Researcher: The target is a Mur ligase C-terminal domain-containing protein from Akkermansiaceae.

Target sequence: MERDTSLRGLHNIENTMAAFAACKAIGISAKTMREALHGYAPPPHRCELIATLDGVEYLNDSKATNLHALESALRSQTRPIVLIAGGKDKGLDYSSVVPLLKEKALATITFGQIARPLAALFSNAVASQSVLTLAEAVTAARSLAPHGSTILLSPGTSSFDQFTGYEQRGNAFRDIVHQLR

Starting binder: NLEREQRRVQRVMKRLKTAIDIARERAGGASGRERKALEQLIEIFLNILSDLDEADEILEAERRRQQ

Co-folded model of the target and the binder:
């Protein structure tokens, strides 16, 4: 049992807060922030293109453990989407996602603990169905996604109902997609 | 104290969510280098927020075990 694997986020809190507070305290300008951020590369599991199969892109956004990240992923898409979303019930209110789905999505597939209520909500925007597992979600999404579209895994909540973290969820998605031929 | 640490994590999460909302609004009215810098800042905040989401959940589970 690796107790220390749970502490990575905790150790980062003080460093993040110190950097954030220091920036605010000295009034760092937008210009200086842009220069400091030059060359920033997004981490794995953040809208990561993992395959293009039969004209369909597969994007891994497993790091979307909250609504802000899910909304950001949806806003950034330029191709029509089949969204795979879901996971652990944290009592989140996904109503703000519905207008974005009306604009961006062809369909949604929901999975995990919140699959059913999430599909019911998302059905107000587009055709939505619930499944049990991520593998089933990929299968369903593939059957719906036309040439020129994107299958986007952007869960919008934590993965702890079925996985040990968003990294394992993202790796599972990558493995499932790579097994498609 | 796990409860105190969790409250600290939750305060940072709330501030990041607010900062993301503000940065998004400003990016919508910005262009060129400023817009790109704001979009990158949003991504940095989202990455931190995702790690805090998992930390919060781990702290909650540990608190329950100590009851």
């Amino acid at each position: 049992m690796e107790r220390d694997t749970s502490l990575r986020g905790l150790h980062n809190i003080e460093n993040t807060m110190a950097a954030f507070a220091a920036c605010k305290a000295i009034g760092i300008s937008a210009k200086t922030m842009r220069e400091a951020l030059h060359g920033y590369a997004p981490p794995p599991h953040r809208c990561e293109l993992i395959a293009t199969l039969d004209g369909v892109e597969y994007l891994n956004d497993s790091k979307a453990t909250n609504l802000h990240a899910l909304e950001s992923a949806l806003r950034s898409q330029t191709r029509p989407i089949v969204l795979i979303a879901g996971g652990k019930d944290k009592g989140l209110d996904y109503s703000s996602v519905v207008p974005l789905l009306k604009e961006k999505a062809l369909a949604t597939i929901t999975f995990g603990q919140i699959a059913r209520p999430l599909a019911a909500l998302f059905s107000n925007a587009v055709a939505s169905q619930s499944v049990l597992t991520l593998a089933e979600a990929v299968t369903a999404a593939r059957s719906l996604a036309p040439h020129g579209s994107t299958i986007l895994l952007s869960p919008g909540t934590s993965s702890f109902d079925q996985f040990t973290g968003y990294e394992q969820r993202g790796n599972a998605f990558r493995d499932i997609v790579h097994q498609l031929r | 104290n796990l409860e105190r640490e969790q409250r600290r994590v939750q305060r940072v999460m709330k501030r990041l969510k607010t900062a993301i909302d503000i940065a998004r609004e400003r990016a919508g009215g910005a262009s060129g280098r400023e817009r790109k810098a704001l979009e990158q800042l949003i991504e940095i905040f989202l990455n931190i927020l995702s790690d805090l989401d998992e930390a919060d959940e781990i702290l909650e589970a540990e608190r329950r075990r100590q009851q």

Modeller: All structures and outcomes here are predictions, with no binding measurements behind them.

Researcher: What do I20K and E43K do to the binder?

Modeller: The mutant ranks lower than the starting design. Binder Ile20, in helix 1, originally rests against target His68, while Glu43, in helix 2, forms a salt bridge with target Arg46 and a hydrogen bond with Ser72. The mutant cannot be placed reliably, but a lysine facing that arginine would plausibly turn attraction into repulsion.

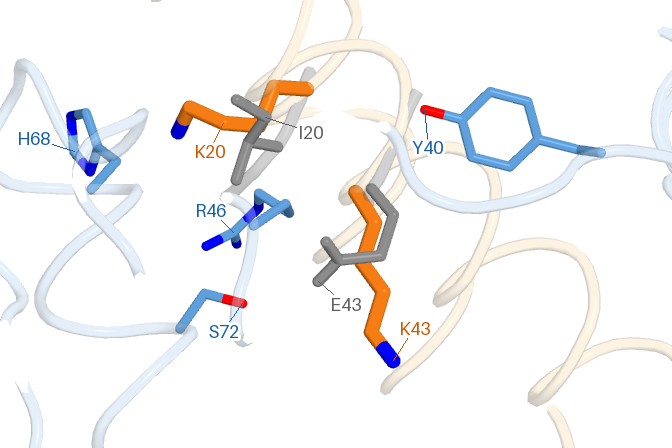
E43K and I20K, with old side chains in gray, new ones in orange, and target Tyr40, Arg46, His68 and Ser72 in blue. Each close-up shows one of several predicted models, with close polar atoms joined by dashes; the text counts only contacts that most of the models share.

Researcher: And E34L with L46Y?

Modeller: The predicted effect is negative. Binder Glu34 has no lasting target contact, whereas Leu46 sits against target His68 and Ala69. Tyrosine may be too bulky there, though the mutant's binding geometry is uncertain.

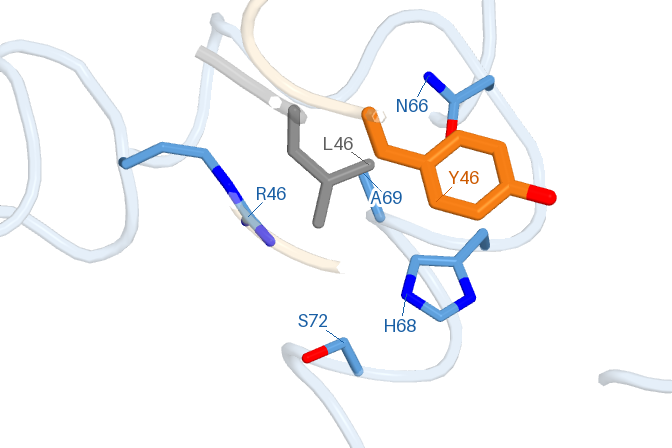
L46Y near target His68, Ala69 and Ser72.

Researcher: What about L49Y and E54P, both in helix 2?

Modeller: That scores far below the start. Binder Leu49 touches target Asn66, and Glu54 lies against target Phe160, Gly165 and Tyr166, hydrogen bonding to the tyrosine's backbone. No dependable complex emerges. Proline probably disrupts the helix, and the new tyrosine could add crowding.

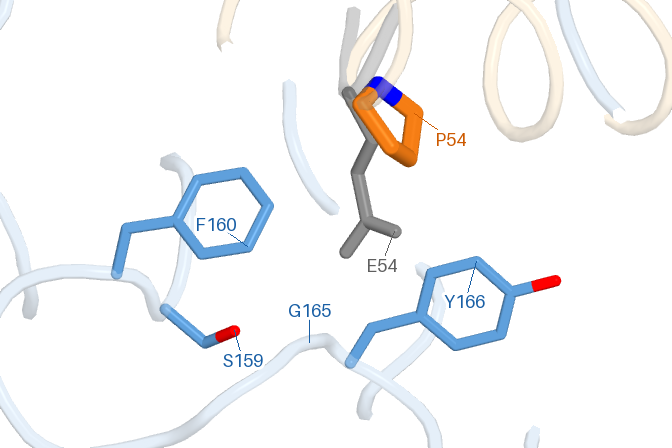
E54P overlaid on the earlier pose, near target Phe160, Gly165 and Tyr166.

Researcher: How do V12I and N47D fare?

Modeller: The ranking is essentially unchanged, so neither is kept. Binder Val12 contacts target Ile13 and Met17, while Ile12 only grazes Met17. Binder Asp47 stays against target Pro43 but trades asparagine's hydrogen bond to Tyr40 for a salt bridge with Lys63. Gains and losses may cancel.

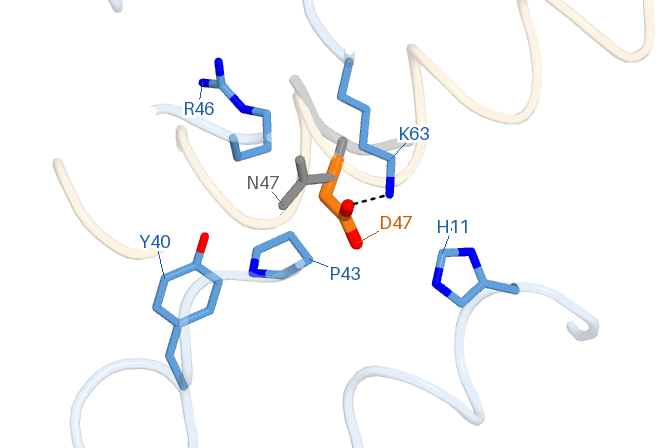
N47D among target Tyr40, Pro43, Arg46 and Lys63.

Researcher: What happens with D21S and D53N?

Modeller: The mutant ranks far lower than the start. Binder Asp21 hydrogen bonds to target His68, and Asp53 to target Thr65 and Asn66. The new contacts are unresolved, but serine has less reach, and asparagine loses the charge and swaps an acceptor oxygen for a donor group. Either could upset those bonds.

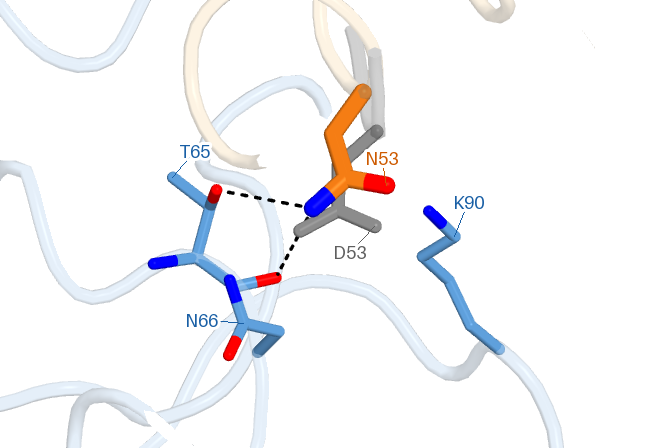
D53N beside target Thr65, Asn66 and Lys90.

Researcher: And L46N paired with D53T?

Modeller: The predicted effect is strongly negative, with no trustworthy placement. Asparagine puts a polar group where binder Leu46 covered target His68 and Ala69. Threonine, neutral and branched near the backbone, may fail to reproduce aspartate's bonds to target Thr65 and Asn66.

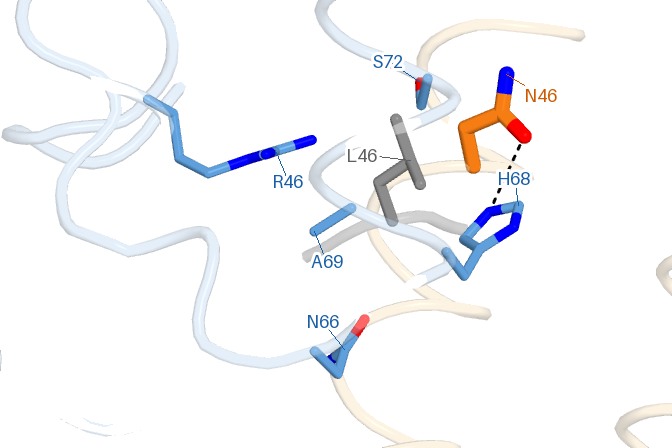
L46N near target Asn66, His68 and Ala69.

Researcher: What comes of R24I and I44M?

Modeller: It scores about level with the start, which remains the best design so far. Replacing binder Arg24 removes a salt bridge to target Glu71 and a hydrogen bond to the His68 backbone, but also a like charge near target Arg75. Binder Met44 keeps isoleucine's contacts with target Leu37 and Tyr40 and adds Phe20. These effects may offset one another.

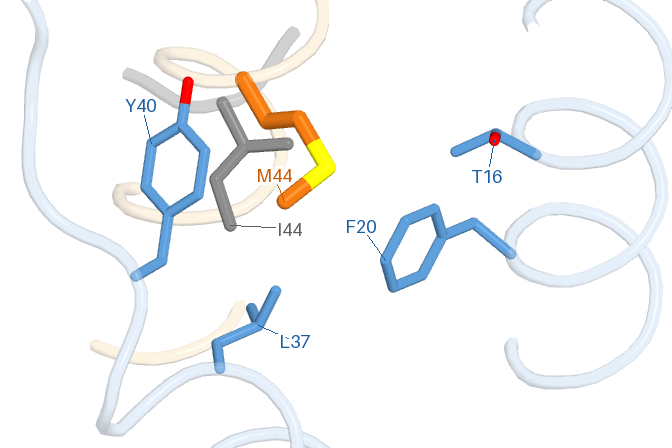
I44M with target Phe20, Leu37 and Tyr40.

Researcher: How about L41I and E57W?

Modeller: This one ranks lower. Binder Leu41 meets target Met33, while Glu57 pairs with target Lys88, hydrogen bonds to Ser158 and leans on Phe160. The mutant's arrangement is unclear, but tryptophan cannot supply the salt bridge, which may contribute.

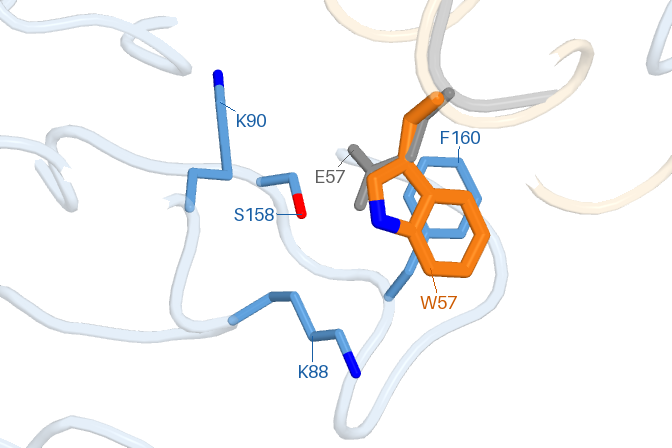
E57W near target Lys88, Ser158 and Phe160.

Researcher: And L49V with D53K?

Modeller: It scores far below the start and has no reliable pose. Binder Leu49 and Asp53 both originally contact target Asn66. Valine shortens the first, and lysine reverses the second's charge and removes its hydrogen bond acceptors, so both could disturb the same loop.

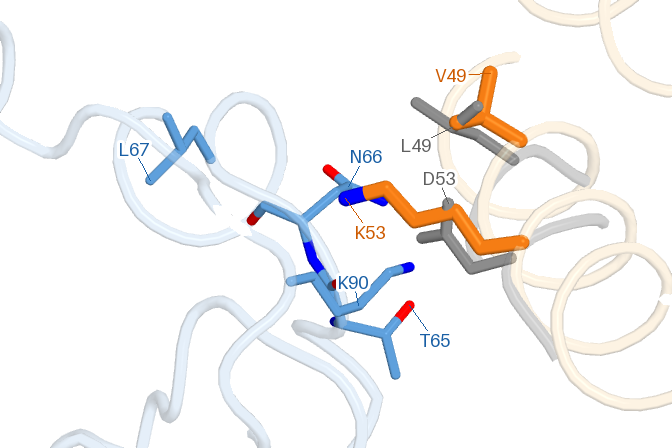
D53K and L49V overlaid on the earlier pose, near target Thr65, Asn66 and Lys90.

Researcher: What do N47D and E54D give?

Modeller: The predicted effect is positive, making this the best design so far. Binder Asp47 again exchanges the bond to target Tyr40 for a salt bridge with Lys63. The shorter Asp54 leaves target Gly165 but keeps Phe160 and Tyr166, including the backbone hydrogen bond. The binder shifts, adding packing between its Glu57 and target Ser158 while losing contacts with target Ile13, Phe20 and Arg34. Since the earlier N47D mutant made no headway, E54D may matter more, although neither is isolated.

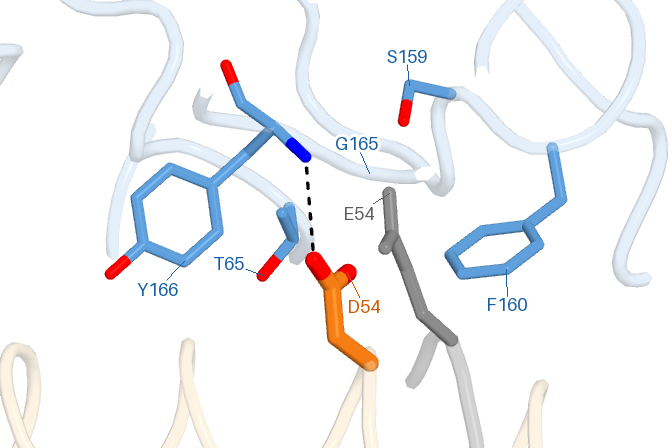
E54D beside target Phe160, Gly165 and Tyr166.

Researcher: With both carried forward, what about R15V and D54E?

Modeller: The mutant ranks lower than the best design so far. Binder position 15 has no stable target contact with either residue. Glu54 regains target Gly165, but the pose moves, breaking binder Arg24's salt bridge to target Glu71 and binder Ser50's hydrogen bond to target Thr65. The longer acid may seat the helix less well.

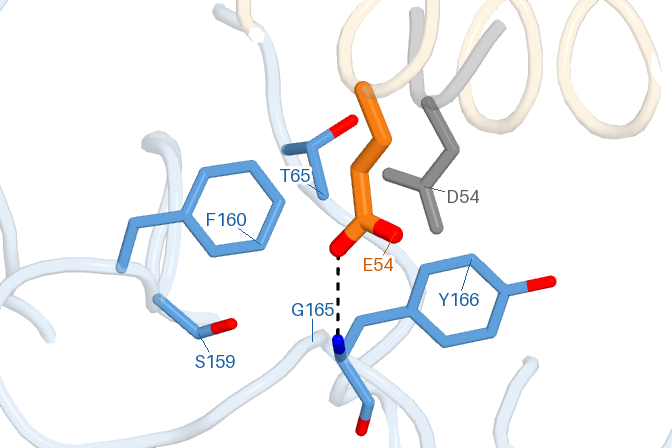
D54E near target Thr65, Phe160, Gly165 and Tyr166.

Researcher: And D54E with I22M?

Modeller: That also scores below the best design so far. Neither isoleucine nor methionine at binder position 22 engages the target steadily. Glu54 reaches target Gly165 again, and the binder shifts. Its Asp51 gains a salt bridge to target Lys63, but its Glu57 loses one to target Lys90, along with packing against Ser158.

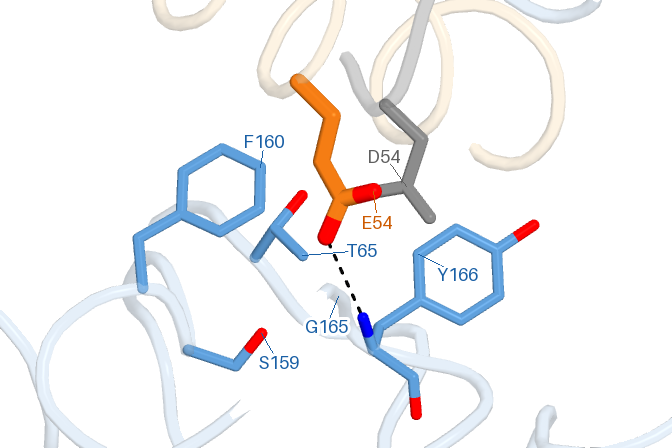
D54E with target Ser159, Phe160, Gly165 and Tyr166.

Researcher: What if V12L accompanies D54E?

Modeller: The predicted effect is strongly negative. Binder Leu12 just brushes target Leu10, where valine had no consistent contact. Glu54 again adds target Gly165, and binder Glu57 loses the same interactions. The contacts don't explain the larger drop. Still, three setbacks with different partner replacements suggest that position 54 prefers aspartate.

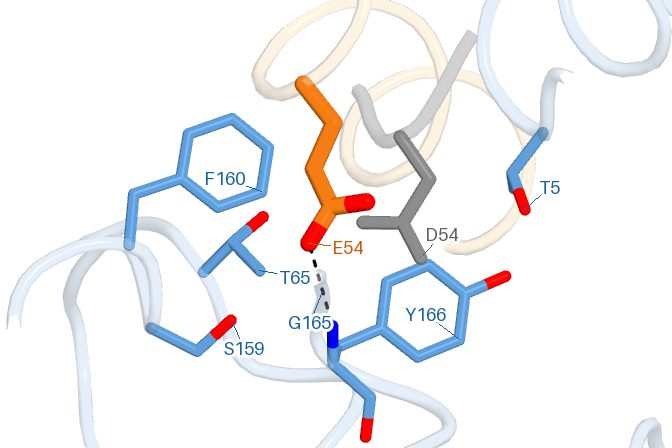
D54E alongside target Thr65, Phe160 and Tyr166.

Researcher: How do L46I and A55E compare?

Modeller: The mutant ranks higher, and both replacements are kept. Binder Ile46 touches target His68 and Ala69 as leucine did, and position 55 has no steady partner before or after. As the pose shifts, binder Asp47 and Asp51 gain salt bridges to target Arg46 and Lys63 respectively, and binder Ser50 gains a hydrogen bond to target Asn66. These may outweigh binder Arg24's lost contacts with target His68 and Glu71. Neither replacement can be credited alone.

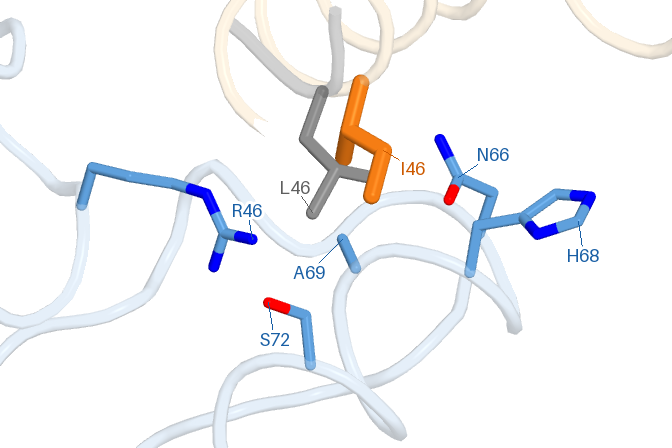
L46I near target Arg46, Asn66, His68 and Ala69.

Researcher: On that background, what do L49Y and S50Y do?

Modeller: The mutant scores far below the best design so far. Binder Leu49 rests on target Asn66, while little Ser50 hydrogen bonds to target Thr65, Asn66 and the Lys63 backbone. Two aromatic rings probably cannot fit so close to this loop, though there is no convincing pose to confirm it.

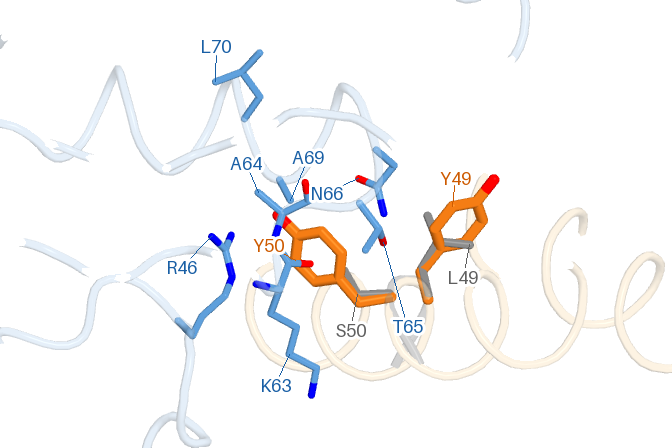
S50Y and L49Y overlaid on the earlier pose, near target Lys63, Thr65 and Asn66.

Researcher: And G29R with F45E?

Modeller: The predicted effect is positive, so both carry forward. Binder position 29, in helix 1, makes no persistent target contact either way. Binder Phe45 lay against target Phe20 in the preceding design; Glu45 instead meets target Cys23, and binder Leu41 picks up Phe20. That exchange doesn't clearly explain the gain. Replacing glycine might also stabilize the helix.

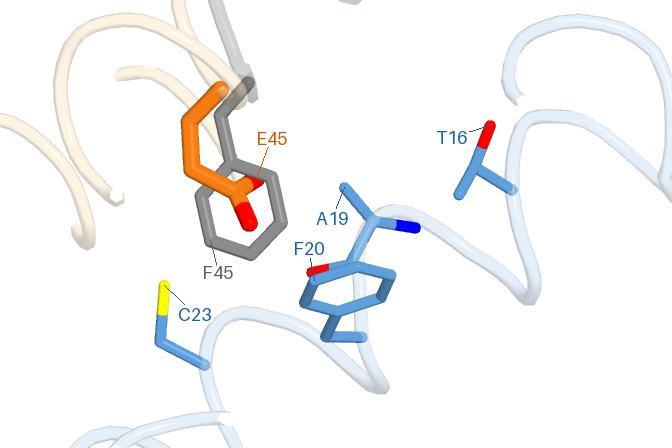
F45E beside target Ala19, Phe20 and Cys23.

Researcher: What about S50E and D53N?

Modeller: It ranks far lower than the best design so far. Binder Ser50 and Asp53 both hydrogen bond to target Thr65 and Asn66. The mutant's contacts cannot be assigned with confidence, but glutamate may crowd the loop while asparagine alters its bonding pattern.

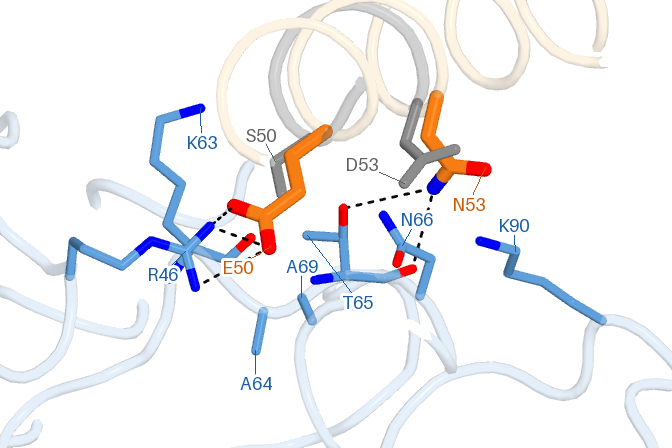
S50E and D53N near target Lys63, Thr65 and Asn66.

Researcher: Which design is best overall?

Modeller: The one carrying G29R, F45E, L46I, N47D, E54D and A55E. It ranks far higher than the start and has a confidently predicted interface.

Final sequence: NLEREQRRVQRVMKRLKTAIDIARERAGRASGRERKALEQLIEIEIDILSDLDDEDEILEAERRRQQ

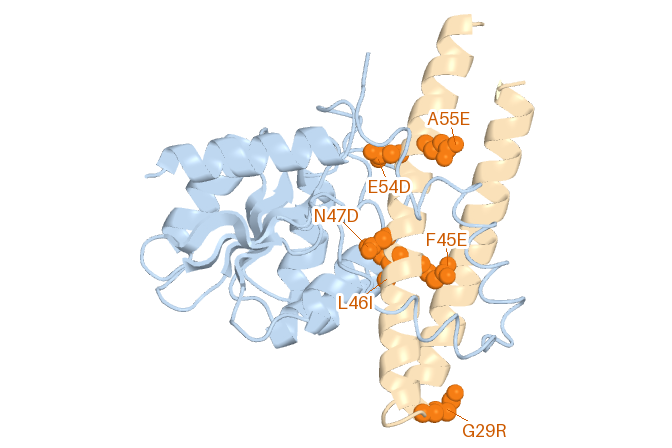
The final complex, with the target in pale blue, the binder in pale orange and side chains that differ from the start as orange spheres.

Researcher: What does this target want from a binder?

Modeller: The predictions favor an acidic face on helix 2, set against the target's loops. Binder Glu43 and Asp47 pair with target Arg46, Asp51 with target Lys63, and Glu57 with target Lys88 and Lys90. Short hydrogen bonding side chains suit the middle of this face: binder Ser50 and Asp53 against target Thr65 and Asn66, and binder Asp54 against the backbone of target Tyr166.

Nonpolar side chains border this network. Binder Leu41 and Ile44 cover target Phe20, Met33, Leu37 and Tyr40, binder Leu49 meets target Asn66, and binder Ile20 and Ile46 lie against target His68, which also hydrogen bonds to binder Asp21.

Because replacements come in pairs, individual preferences remain inferences. With that caution, the predictions favor keeping binder Asp53 and avoiding lysine at 43, tyrosine or asparagine at 46, bulky residues at 49 and 50, proline or glutamate at 54, and tryptophan at 57.